Biochemist: A methionine, set among small alanines and acidic side chains, marks a helical patch on our target, keto-hydroxyglutarate-aldolase/keto-deoxy-phosphogluconate aldolase.

The target sequence is: MKWNTNMPLIGILRGITPAEVHDHVAALLDAGFDAVEIPLNSPQWEVSIAQTVAEFGHRALIGAGTVLKPEQLDALHSMGSKLVVTPNTQPAVIRRAVELGMTVCAGCATASEAFTALDAGAQALKIFPSVSFGPDYIKALKAVLPPEVPVFAVGGITPENLSIYLAAGCAGAGLGGDLYRAGQSVSQTAQQAAAFIKAFKDATK

The starting minibinder, of 82 residues, is: RKVSAEELEDMLEEVLKERYPNLTEDEMDLFHWQLFVLIFRVMRRMEREEPDMPREEYRERLKEELVKLIEENYEEFKREQQ

Backbone model:
């Protein structure tokens, strides 16, 4: 299974609640996002993810972030969740998610972790925290990776610096606090989503 | 939305335990989430097609739909557990 979205920007809704999730996800998708993850350290994440899959799974790749244990995947599979984003490189989690037919974006920082994730079946890699490593590090890392593997820059990405990471060879980015912060209004989410979509389109003309 | 997510979870738990009390705790948890996704889609359909339905009638219709979903999906769910 390959990464298959039209907009390679992953919206990360850390801390969102079930009461908030519909309007915020709708705002992301209306702006042009078609991949969303809800970190498992969010309140009542099972409800938020299940609701989002039910309402938006036909429009977008919906799933979980901060997946740390293989047993968390069984509930996600039952919901029909299709996306798994991990903060680290755990082959058992990656293999289990792939076995369940999920798309895995595996967190890594080093070449060894990247190849470990690919060997376990990850379809995409996230480099976290990308801004701390910088674009030259990512470019160097990409030089030894299979060229067809999408790499997502995650951690510190803003509308203003997105183009730098795309120029370094990232396929896209995972967008956290500069897109959504817990308690943020829906209009703020819509504004930031539009800014990221514009930045991506401007950078890839 | 006429039914909160908490009310929906309570309704699911009540109906599922009543109809299939012998499911293991793990099976109950997994089937619960599968059903939640399915019933949420039913809720969206009902809200679109009958937006003026009174709240109590909505709750009763939703329970009826949940019972149907449980019966329609139980055998396949059990096969997947084996």

How do they meet?

Structural biologist: Every structure and binding outcome here is a computer prediction rather than a measurement. The binder uses its second helix. Its Trp33, Phe36 and Val37 gather around target Ala50, with Trp33 and Val37 also reaching that methionine, Met79. Binder Leu30 lies at one end, Phe40 and Arg41 at the other. Each mutant alters the binder and is compared with the incumbent, the best design so far.

Biochemist: Would I regret ordering Phe40Tyr?

Structural biologist: Probably; predicted binding gets far worse. Phe40 rests against target Gln51, Ala54 and Glu55. Tyrosine adds only a hydroxyl, yet this mutant cannot be placed reliably, so no new contacts explain the loss.

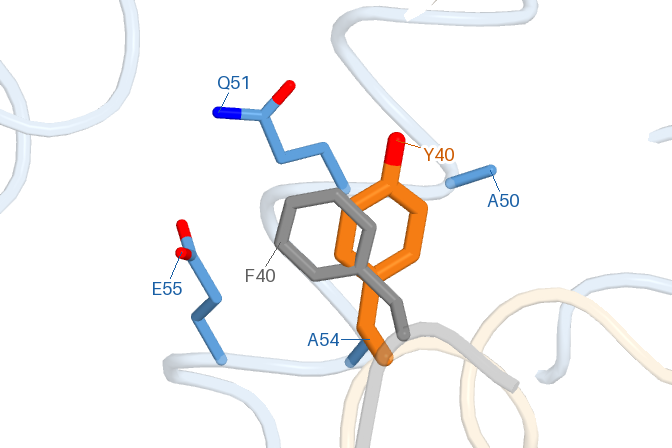
Phe40Tyr overlaid on the incumbent's pose, with the old side chain gray, the new orange, and target Gln51, Ala54 and Glu55 blue. Each close-up shows one of several predicted models, with close polar atoms joined by dashes; some don't hold up in repeat predictions, and the text doesn't count them.

Biochemist: Is Arg41Phe likely to make the binder stickier?

Structural biologist: No, it is predicted to be far less sticky, with no dependable pose. Arg41 touches target Ala54 and hydrogen-bonds to its backbone, a bond a phenyl ring cannot supply.

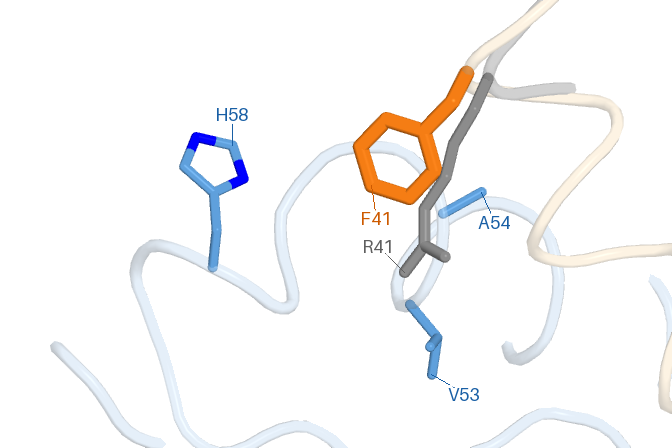
Arg41Phe overlaid on the incumbent's pose, near target Val53, Ala54 and His58.

Biochemist: Suppose Glu9Arg/Arg41Trp is introduced. What happens?

Structural biologist: Modelled binding weakens greatly, and the docking becomes uncertain. Glu9 only grazes target Val47, so I suspect the loss of Arg41's backbone bond, though the substitutions aren't separated.

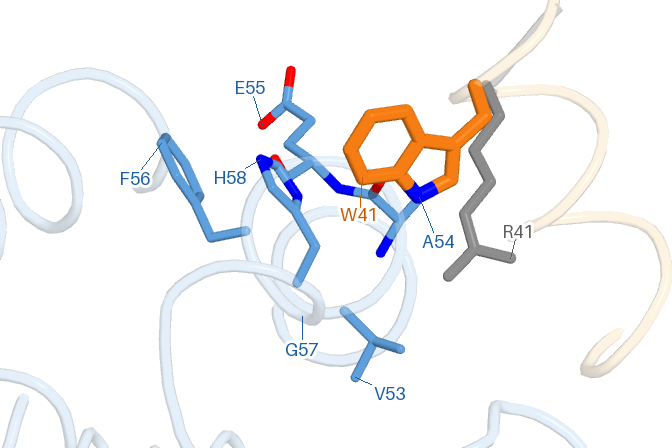
Arg41Trp overlaid on the incumbent's pose, beside target Val53 through His58.

Biochemist: Is Arg41Gln an order I'd regret?

Structural biologist: Probably; computed binding is far worse, without a convincing pose. Glutamine can donate hydrogen bonds, but may lack the reach or charge to hold target Ala54's backbone.

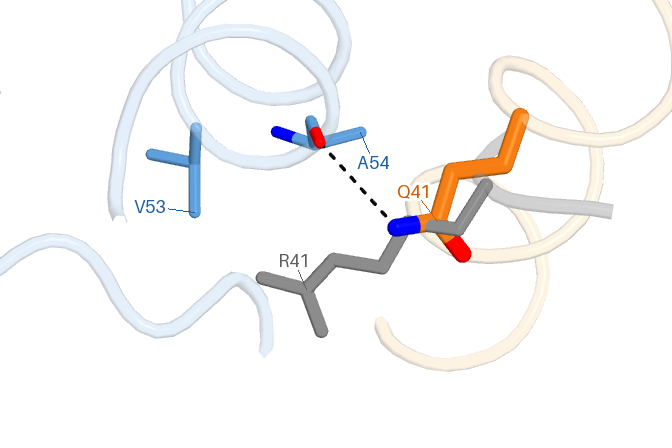
Arg41Gln beside target Val53 and Ala54.

Biochemist: Does Leu30Gln make it stickier?

Structural biologist: No, expect it to be much less sticky. Leu30 lies against target Asp74 and Ser78, while the mutant has no clear placement. A polar amide may cover that surface poorly.

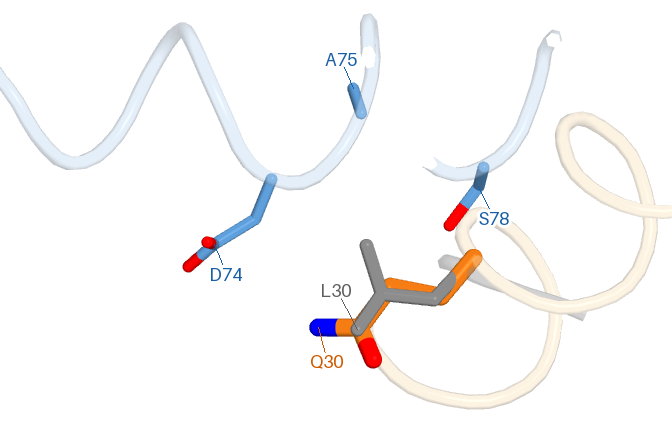
Leu30Gln overlaid on the incumbent's pose, near target Asp74, Ala75 and Ser78.

Biochemist: What happens with Tyr20Lys?

Structural biologist: Predicted binding improves greatly, making this the incumbent. Neither residue at this loop position keeps contact with the target, although binder Arg41 gains a hydrogen bond to target Val53's backbone. Added positive charge may suit the acidic patch, but the contacts offer no direct explanation.

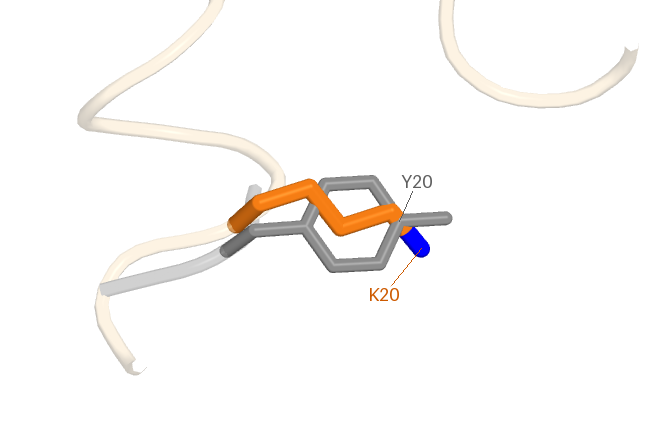
Tyr20Lys, with no target residue close enough to draw.

Biochemist: Would I regret adding Glu9Gln/Arg41Asn?

Structural biologist: Probably; modelled binding falls sharply. Position 9 still grazes target Val47, but Asn41 loses the backbone bonds to Val53 and Ala54, perhaps being too short. Binder Arg44 also loses its salt bridge with target Glu55.

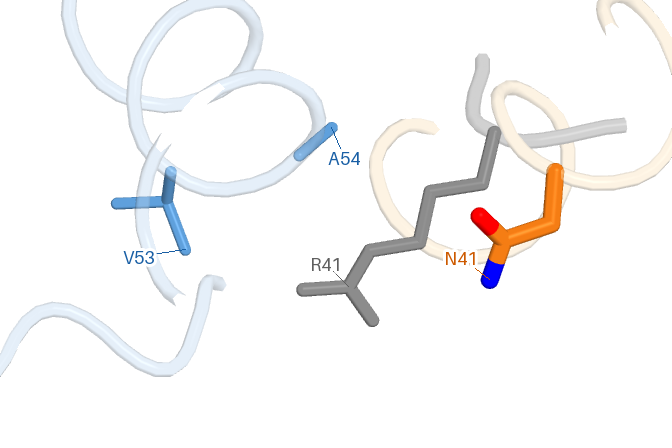
Arg41Asn beside target Val53 and Ala54.

Biochemist: Is Arg1Lys/Val37Met likely to be stickier?

Structural biologist: No, far less sticky in the prediction, with no trustworthy pose. Arg1 has no lasting contact, whereas Val37 nestles against target Ala50, Ala54 and Met79. A longer side chain may crowd that spot, though neither substitution is tested alone.

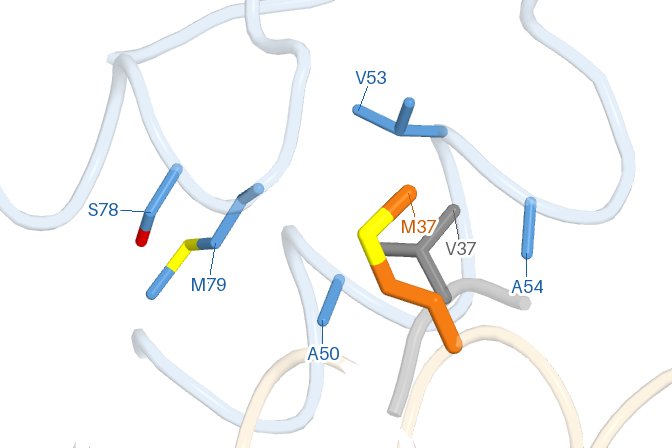
Val37Met among target Ala50, Ala54 and Met79.

Biochemist: Suppose Phe40Tyr goes in with Lys20 present?

Structural biologist: Binding is expected to weaken. Either ring lies against target Gln51, Ala54 and Glu55, so the contacts leave the drop unexplained.

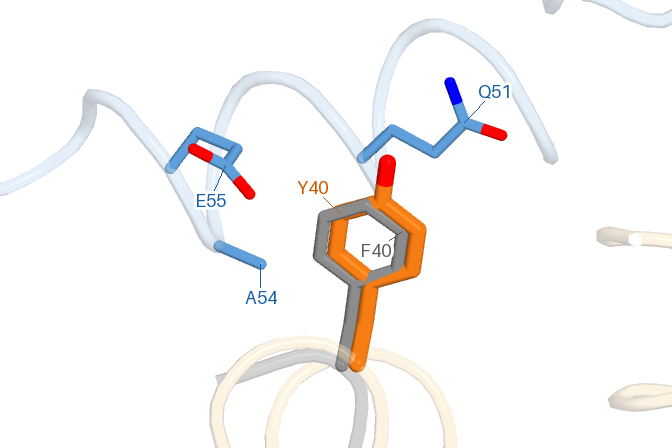
Phe40Tyr against target Gln51, Ala54 and Glu55.

Biochemist: Would ordering Leu30Phe bring regrets?

Structural biologist: Probably; computed binding gets worse. Position 30 trades target Asp74 for His77 and Ser78. Binder Trp33 and Gln34 also gain contact with Ser78, but Arg41 loses its bond to target Val53. The bulkier ring may shift the helix.

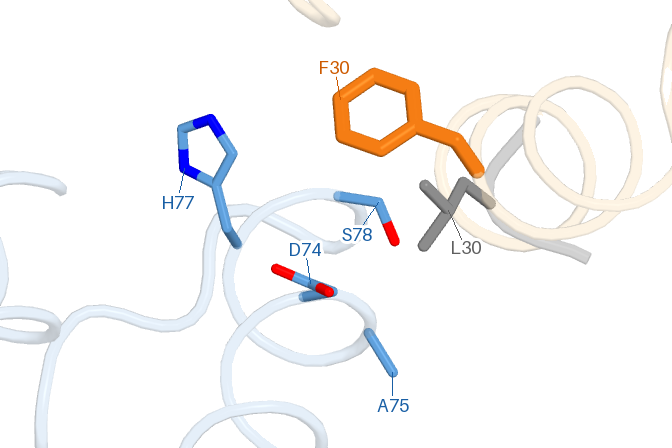
Leu30Phe near target Asp74, His77 and Ser78.

Biochemist: Does Phe36Leu/Arg41Tyr make it stickier?

Structural biologist: No, it is predicted to be less sticky. Position 36 keeps target Ala50 but exchanges Gln51 for Val47, and Tyr41 touches Ala54 without the backbone bonds. Binder Trp33 loses target Val47, Ala50 and Met79. On the binder's first helix, Ala5 meets target Pro18 and Val47, while Glu9 approaches the like-charged target Glu46. Either substitution could drive this rearrangement.

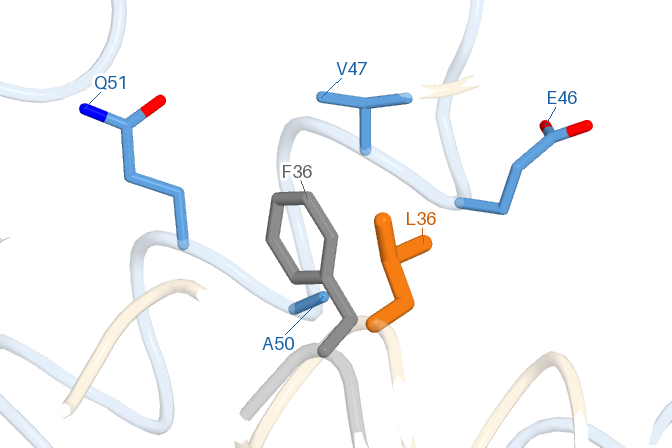
Phe36Leu near target Val47, Ala50 and Gln51.

Biochemist: What if Leu30Met/Phe40His is introduced?

Structural biologist: Modelled binding weakens severely, leaving no reliable arrangement. This alters the packing at both ends, against target Asp74 and around Ala54, so I can't divide the blame.

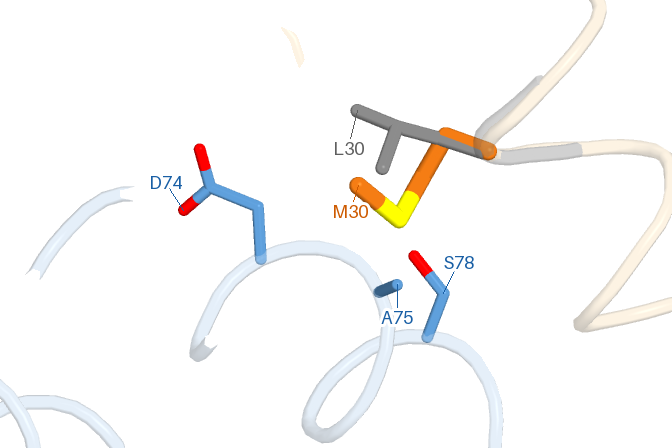
Leu30Met overlaid on the incumbent's pose, near target Asp74, Ala75 and Ser78.

Biochemist: Would I regret Phe40Tyr/Arg41Pro?

Structural biologist: Probably; predicted binding is far worse, and the placement is uncertain. Proline removes arginine's bonds to target Val53 and Ala54 and tends to disrupt helices, though Tyr40 may contribute too.

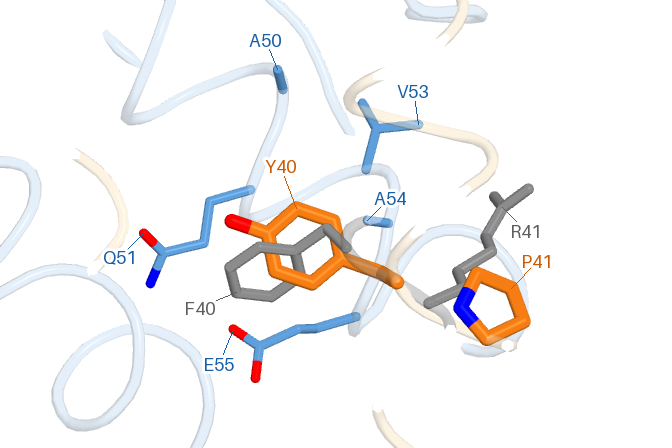
Phe40Tyr/Arg41Pro overlaid on the incumbent's pose, near target Gln51, Val53, Ala54 and Glu55.

Biochemist: Is Phe40Tyr/Leu66Met any stickier?

Structural biologist: No, computed binding is about unchanged, so the incumbent stays. Tyr40 gains a hydrogen bond to target Gln51 but leaves Glu55, and position 66, in the third helix, has no steady contact either way. Binder Glu6 gains target Pro18 while Arg41 loses its Val53 bond, so the changes may cancel.

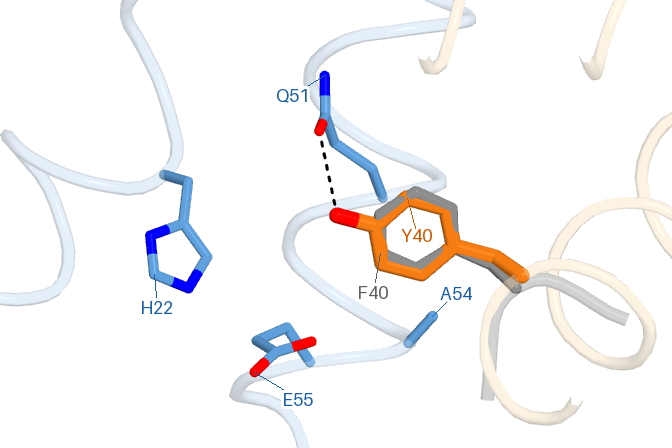
Phe40Tyr near target His22, Gln51, Ala54 and Glu55.

Biochemist: Suppose Asp26Arg is introduced?

Structural biologist: Binding is expected to improve, and Arg26 joins Lys20 in the incumbent. Asp26 has no stable partner, but arginine forms a salt bridge with target Asp74, and binder Gln34 settles against target Ser78. A long, positive side chain plausibly suits this acidic edge.

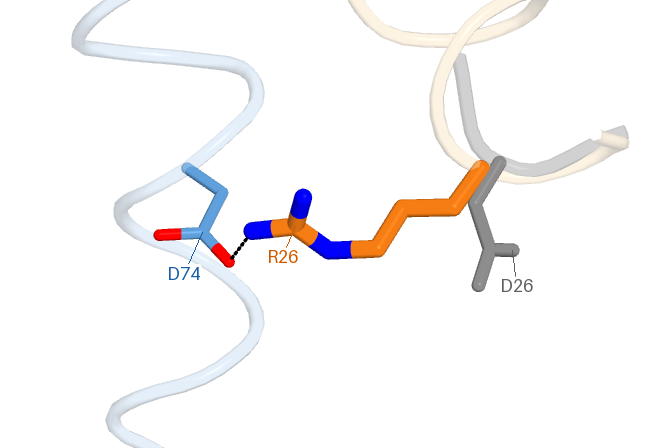
Asp26Arg beside target Asp74.

Biochemist: Is Arg41Leu something I'd regret?

Structural biologist: Probably; modelled binding drops steeply, with no credible pose. Leucine's side chain cannot hydrogen-bond to target Val53 and Ala54, which suggests that hydrophobic contact is insufficient here.

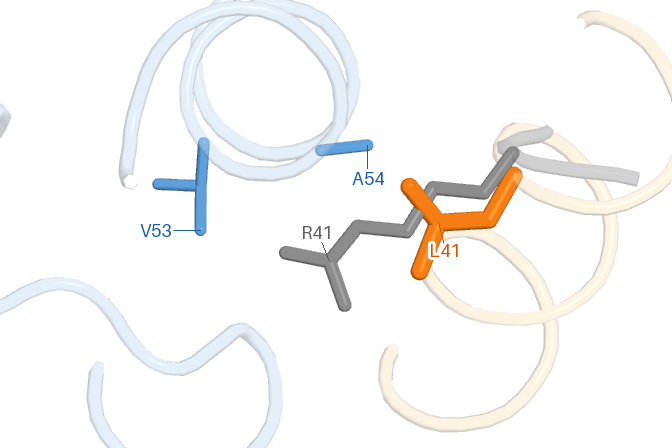
Arg41Leu overlaid on the incumbent's pose, near target Val53 and Ala54.

Biochemist: With Arg26 present, does Phe40Tyr make it stickier?

Structural biologist: No, predicted binding is about the same, and the incumbent stands. Tyr40 keeps target Gln51 and Ala54 but loses Glu55, while binder Gln34 leaves target Ser78.

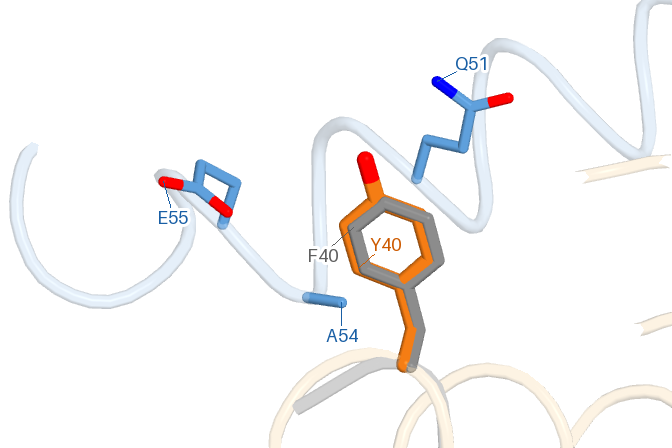
Phe40Tyr beside target Gln51, Ala54 and Glu55.

Biochemist: What happens with Glu9Ala/Phe40Tyr?

Structural biologist: Computed binding improves, and both substitutions are kept. Ala9, like glutamate, only brushes target Val47. Tyr40 leaves target Glu55 and hydrogen-bonds to Gln51. Binder Arg44 gains a hydrogen bond to target His22, while Arg41 loses its Val53 bond. Since Phe40Tyr alone changes little in this background, Glu9Ala appears to make the difference, perhaps by easing repulsion from target Glu46. The other substitutions at position 9 accompany the loss of Arg41, which could mask any benefit.

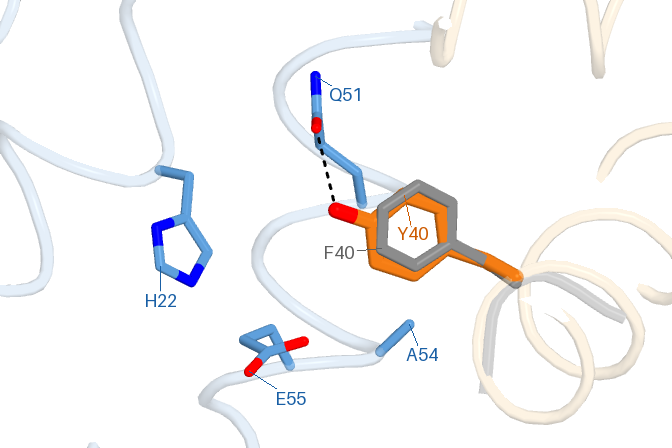
Phe40Tyr among target His22, Gln51, Ala54 and Glu55.

Biochemist: Which design comes out best?

Structural biologist: Glu9Ala/Tyr20Lys/Asp26Arg/Phe40Tyr, with a confidently modelled interface and far better predicted binding than the start.

Its sequence is: RKVSAEELADMLEEVLKERKPNLTEREMDLFHWQLFVLIYRVMRRMEREEPDMPREEYRERLKEELVKLIEENYEEFKREQQ

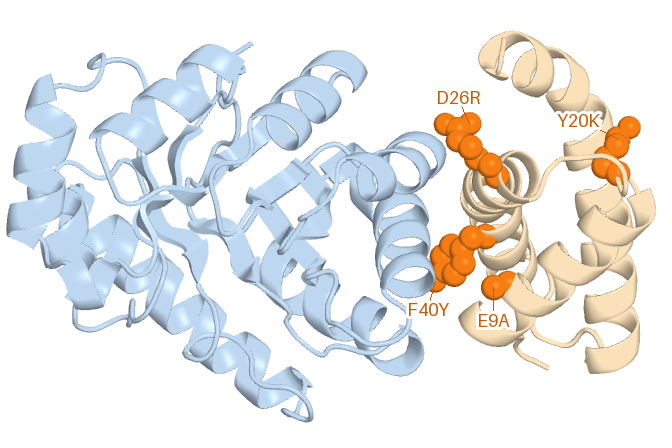
The whole final complex, with the target pale blue, the binder pale orange, and side chains that differ from the start as orange spheres.

Biochemist: So what does this target want from a binder?

Structural biologist: The predictions favor a helix with a hydrophobic center and positive flanks. Binder Trp33, Phe36 and Val37 cover the patch around target Ala50 and Met79, though none is varied alone. Leucine is preferred at binder position 30, against target Asp74. Position 40 suits an aromatic ring over target Gln51 and Ala54, with tyrosine matching phenylalanine only in some backgrounds.

On the flanks, binder Arg26 pairs with target Asp74, and binder Arg44 with target Glu55 and His22. The clearest preference is for Arg41, bonded to target Ala54's backbone: every mutant replacing it fares worse. Away from the main contacts, the predictions favor binder Lys20 and, alongside Tyr40, Ala9. They argue against glutamine or phenylalanine at position 30 and, more tentatively, against extra bulk at 37 or acidic side chains near the target's own acids.